The starting design was a helical minibinder of 65 residues, set against a mostly helical surface of a DUF309 domain-containing protein from Paracoccaceae. All structures and binding effects described here were predicted by computation, not measured in the laboratory.

Target sequence: MSPSPACWASYGEVLAREYSDTGYWRSHRLLTDAYCGQHSIGEDRRARQSLWIHMAALILHFEDGAGNETIVDFLRRAAKSRHGFDWLEMPEASLSVRLDEVHAAPDAAAHHAAVAQYARAVFDAWAVHHAAFRGLIEEVGA

Starting design: MSIQELILDFIKNHPDEFKKFIKELLDMDDEELKENSSEEDLRFFAHIFPFEAYMVVREWLEKNQ

The binder's first helix lay along target Trp8, Leu15, Ala16 and Tyr19, and its fifth met Tyr19, Trp25 and Thr32. Its fourth helix and the following loop presented nonpolar side chains to target Ile53, Leu75 and Ala79, while its Glu32 and Asp41 paired with target Lys80 and Arg46. Each design was compared with the baseline, the best sequence up to that point.

The first mutation, F45R, replaced a phenylalanine in the binder's fourth helix that rested on target Ala79. This design was predicted to underperform the baseline by a wide margin. The arginine still reached Ala79 and hydrogen-bonded to its backbone, but brought a positive charge close to target Arg46. Repulsion probably outweighed the new bond.

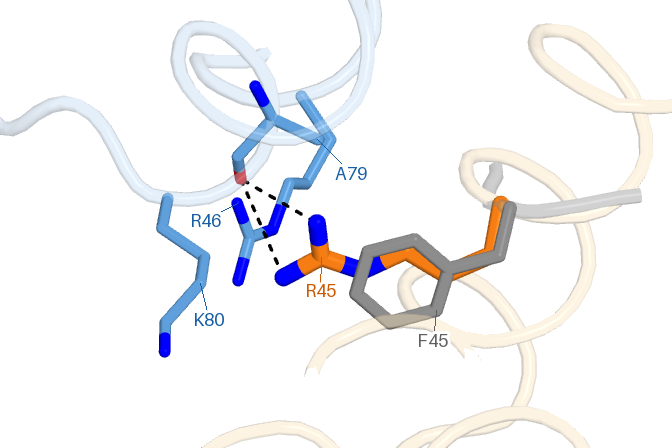
F45R beside target Arg46, Ala79 and Lys80, with the old side chain in gray, the new one in orange and target residues in blue. The close-ups each come from a single predicted structure, whose polar contacts are dashed; only those that persist from model to model count as bonds in the text.

F49I altered the binder loop after the fourth helix, where phenylalanine lay against target Leu75 and Arg76. It shifted predicted binding unfavorably. Isoleucine only grazed Leu75 and lost Arg76, suggesting that a shorter, branched side chain could not cover the surface spanned by the ring.

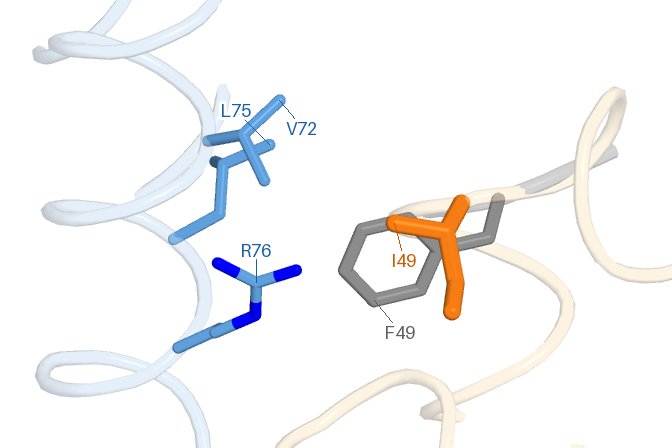
F49I with target Val72, Leu75 and Arg76.

D41G removed the fourth-helix aspartate that formed a salt bridge with target Arg46. Predicted affinity declined. Glycine made almost no contact with the arginine, so the lost charge pair was the likely cause, perhaps compounded by glycine's tendency to loosen helices.

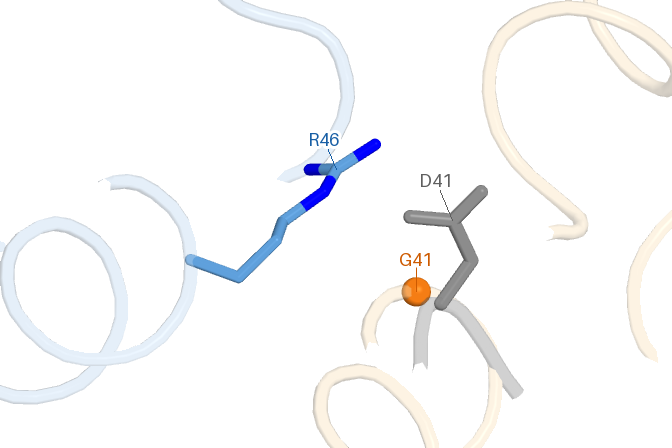
D41G with target Arg46.

S2L changed a serine just before the binder's first helix that had only brushed target Trp8. Relative to the baseline, it made the modelled interaction stronger. Leucine settled against target Trp8, Ala9 and Gly12, and binder Glu5 gained contact and a hydrogen bond with Trp8. The small alanine and glycine probably left room for a larger nonpolar group on this helix face. S2L was carried forward.

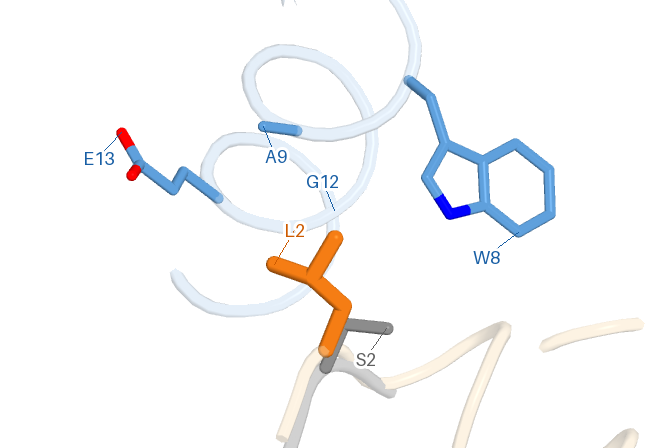
S2L with target Trp8, Ala9, Gly12 and Glu13.

D41K reversed the charge of the binder's salt-bridge partner for target Arg46. The design was expected to bind far less well than the baseline. Lysine found no lasting contact, binder Asn36 lost its hydrogen bond to Arg46, and binder Phe44 parted from target Ile53. The penalty was larger than with glycine, consistent with a positive charge disturbing the neighborhood as well as removing the bridge.

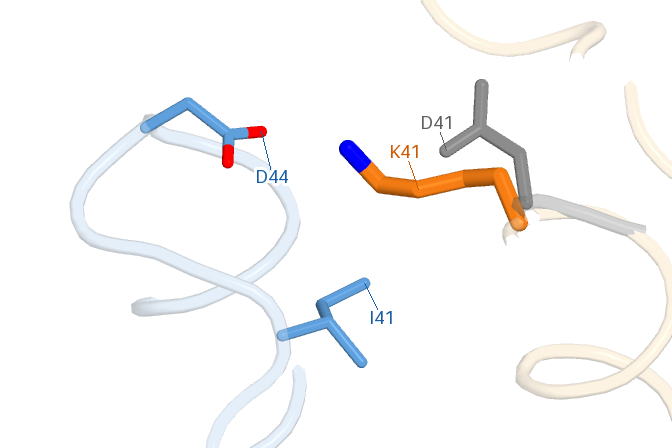
D41K with target Ile41 and Asp44, the old binder superimposed on the new pose.

The next design combined D41W, at the same salt bridge, with F51W, at a fifth-helix phenylalanine that touched target Tyr19, Trp25 and His28. Together they shifted computed binding sharply for the worse. Binder Trp41 leaned on Arg46 without balancing its charge, although binder Glu35 took up a salt bridge there. Binder Trp51 kept Tyr19 and Trp25 but lost His28. Removing Asp41 had been costly before, but the share due to each mutation could not be separated.

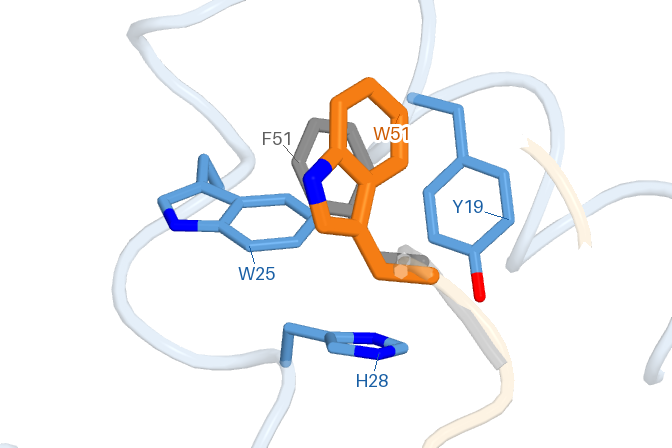
F51W with target Tyr19, Trp25 and His28.

F44Q and F49Q were introduced together. Binder Phe44 had lain among target Arg46, Gln49, Ser50, Ile53 and Ala79, and binder Phe49 against Leu75 and Arg76. Predicted affinity fell steeply. The variant could not be placed reliably on the target, so no new contacts could be assigned. Exchanging both rings for polar amides plausibly removed much of the nonpolar surface holding the complex together.

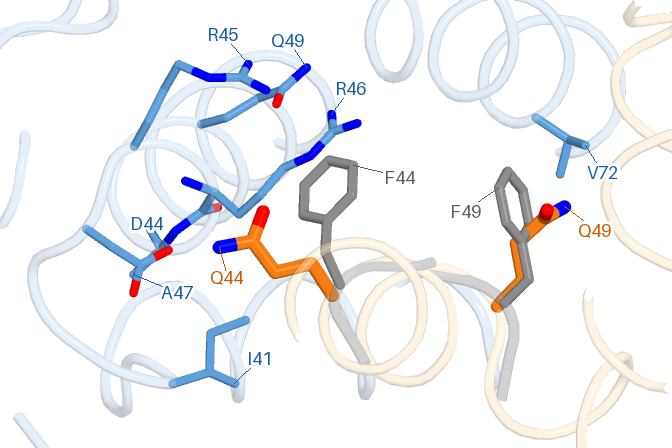
F44Q and F49Q superimposed on the earlier design's pose, with target Ile41, Asp44, Arg45, Arg46, Ala47, Gln49 and Val72.

I3P and F51Y altered binder residues that both met target Tyr19, with Ile3 also touching Leu15 and Ala16, and Phe51 touching Trp25 and His28. The pair strengthened the predicted interaction. Proline kept the isoleucine's partners and added target Gly12, while tyrosine preserved the phenylalanine's contacts, including a backbone hydrogen bond with Tyr19. Binder His47 also gained a backbone hydrogen bond with target His54. Proline is well tolerated at the start of a helix and may have steadied this one, but neither mutation was tested alone. Both entered the baseline.

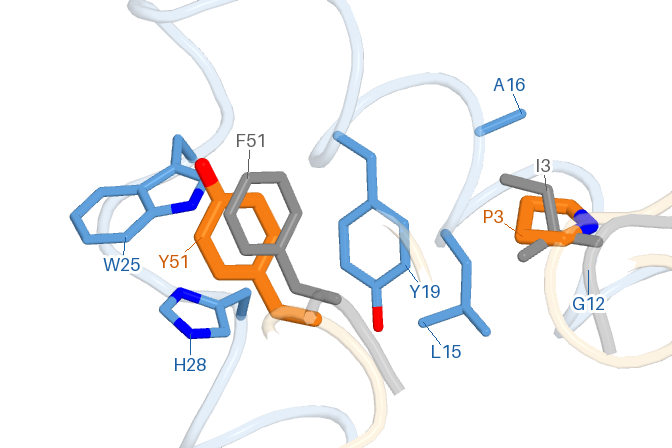
I3P and F51Y with target Gly12, Leu15, Ala16, Tyr19, Trp25 and His28.

M28H changed a binder loop methionine that by then had no persistent target contact, and was paired with F45Y, at the ring resting on target Ala79. This design roughly matched the baseline in predicted binding. Histidine reached target Lys80, and tyrosine hydrogen-bonded to Arg46 but left Ala79. These gains and losses may have offset one another, and neither mutation was kept.

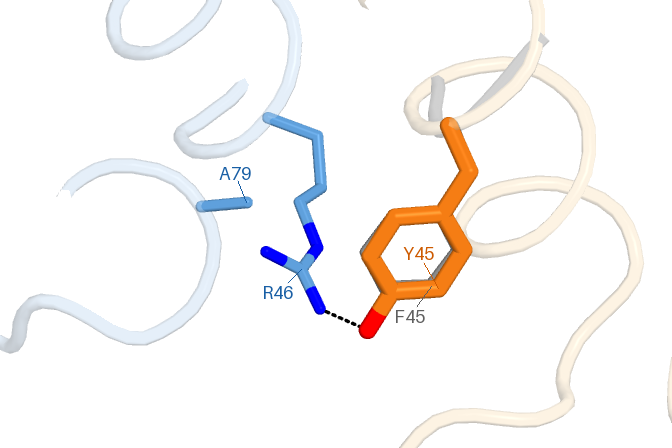
F45Y, from the design also carrying M28H, with target Arg46 and Ala79.

F45Y was then made alone, adding a hydroxyl to the binder ring beside target Ala79. It left modelled binding about where it was. This time tyrosine both retained Ala79 and hydrogen-bonded to Arg46. An exposed hydrogen bond often gains little because it replaces bonds to water, which may explain the result. The baseline kept phenylalanine.

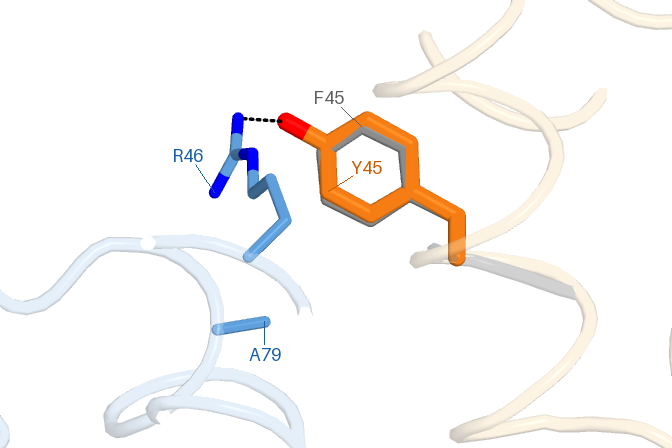
F45Y alone, with target Arg46 and Ala79.

Q4M replaced a first-helix glutamine that touched target Trp8 and Leu15 and hydrogen-bonded to the Trp8 backbone, while E32F removed the third helix's salt bridge to target Lys80. Predicted affinity held roughly steady. Methionine kept both neighbors without the hydrogen bond, and phenylalanine lay against Lys80. Nonpolar contact perhaps compensated for the lost polar interactions. The pair was not retained.

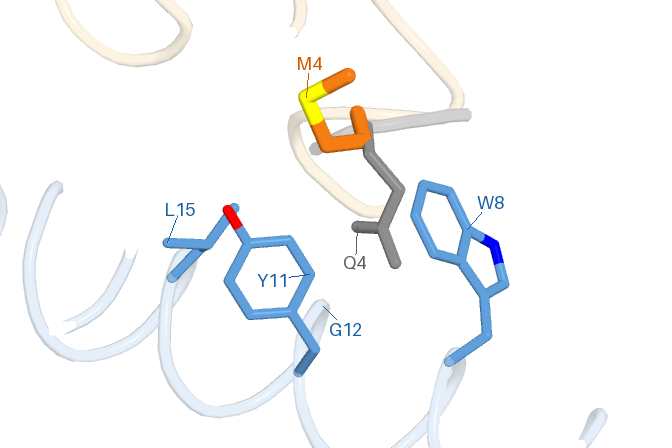
Q4M with target Trp8, Tyr11, Gly12 and Leu15.

P3A and F44L each shrank a binder side chain. Pro3 had covered target Gly12, Leu15, Ala16 and Tyr19, and Phe44 had extended past Arg46, Gln49 and Ser50 to Ile53 and Ala79. The computed interaction became much weaker. Alanine retained only Tyr19, and leucine fell short of Ile53 and Ala79. Both sites thus lost nonpolar contact, and either could have driven the decline.

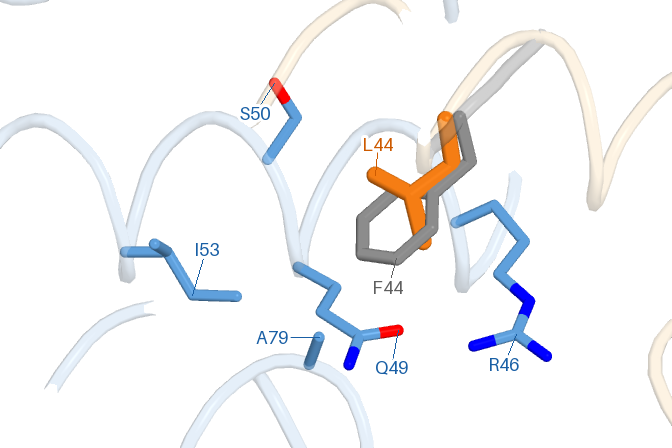
F44L with target Arg46, Gln49, Ser50, Ile53 and Ala79.

I48K was combined with Y51F. Binder Ile48, in the fourth helix, had nestled among target Ser50, Ile53, His54 and Leu75, with a backbone hydrogen bond to Arg29, while Tyr51 met Tyr19, Trp25 and His28. The design was predicted to fall far short of the baseline, and its binding mode remained uncertain. Since phenylalanine had already served at position 51, suspicion fell mainly on the lysine, which would put a charge into a largely nonpolar site.

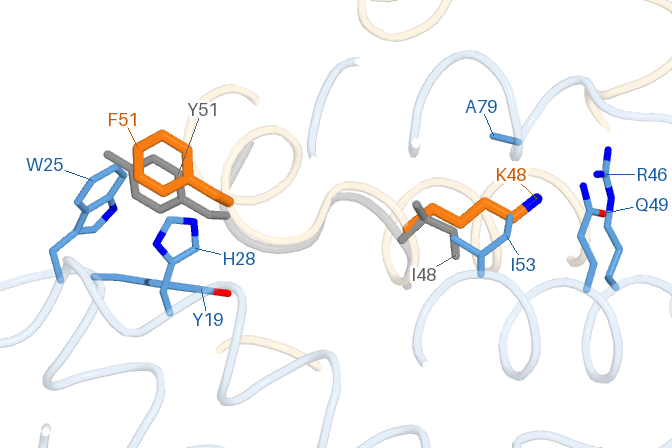
I48K and Y51F superimposed on the earlier design's pose, with target Tyr19, Trp25, His28, Arg46, Gln49, Ile53 and Ala79.

Y54E replaced a fifth-helix tyrosine that rested against target Tyr19. It produced a large unfavorable shift in predicted binding. Glutamate still touched Tyr19, but binder Pro3 no longer did. A carboxylate was probably a poor substitute for a ring that had helped enclose the target tyrosine.

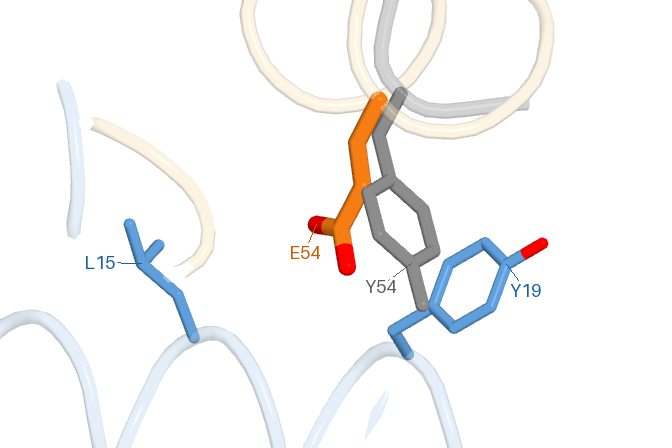
Y54E with target Leu15 and Tyr19.

H14E changed a binder loop histidine with no sustained target contact. The expected affinity was essentially unchanged. Glutamate likewise stayed clear of the target, as might be anticipated away from the interface, and the mutation was not adopted.

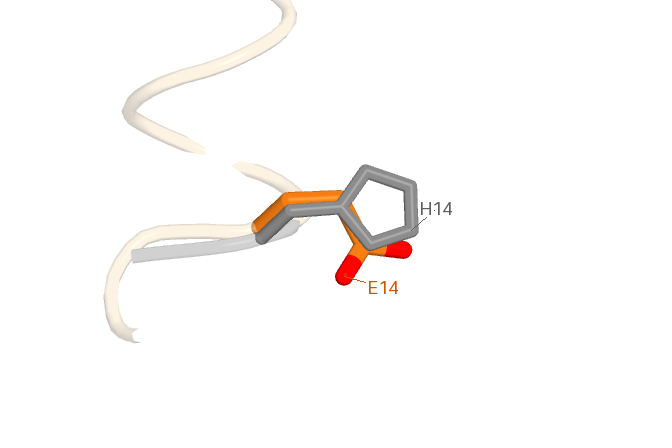
H14E, with no target residue near enough to be drawn.

E32R reversed the binder charge paired with target Lys80, and the accompanying Y51E replaced the ring that met target Tyr19, Trp25 and His28. The modelled interaction was neither clearly stronger nor weaker. Arginine lost the salt bridge and approached the like charge of target Arg82. Glutamate, however, stayed against Trp25 and His28, hydrogen-bonding with both, while binder Pro50 formed a backbone hydrogen bond with Tyr19 and binder Met55 reached Trp25. These contacts may have made up for the losses. Neither mutation was carried forward.

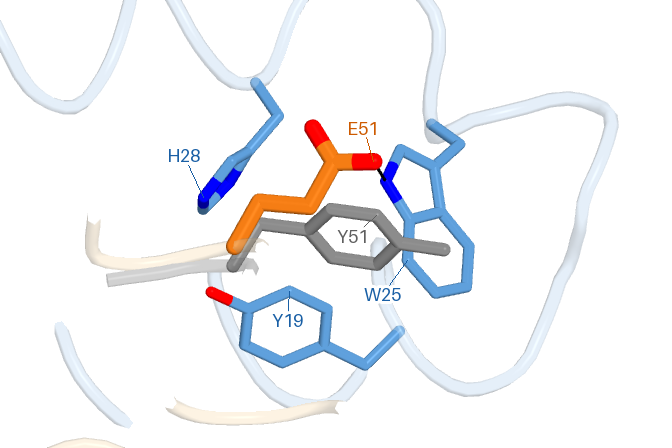
Y51E with target Tyr19, Trp25 and His28.

The best design overall carried S2L, I3P and F51Y. It was predicted to bind far better than the starting design, with a confidently modelled interface.

Final design: MLPQELILDFIKNHPDEFKKFIKELLDMDDEELKENSSEEDLRFFAHIFPYEAYMVVREWLEKNQ

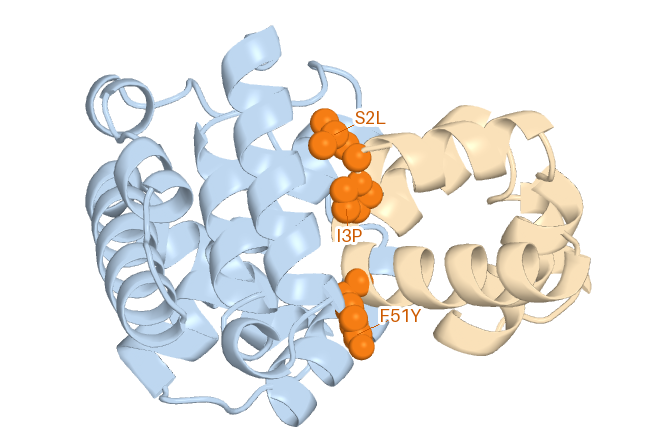
The whole final complex, with the target in pale blue, the binder in pale orange and side chains differing from the start as orange spheres.

For this target, the predictions favored a nonpolar center at binder positions 44, 48 and 49, covering target Ile53, Leu75 and Ala79. Phenylalanine was preferred to isoleucine at 49, while support for Phe44 and Ile48 came from paired mutations. Beside this center, they favored aspartate at 41 to meet target Arg46 and an uncharged aromatic ring at 45. Along the target helix running from Trp8 to Tyr19, they favored leucine at 2 and tyrosine at 54, with proline at 3 and tyrosine at 51 beneficial as a pair. Binder position 14 tolerated a change, as did 4, 28, 32 and 51 in the combinations tried. The changes to avoid, by these predictions, were positive charge at 41 or 45 near target Arg46, glutamate at 54, and smaller or polar side chains in the nonpolar center.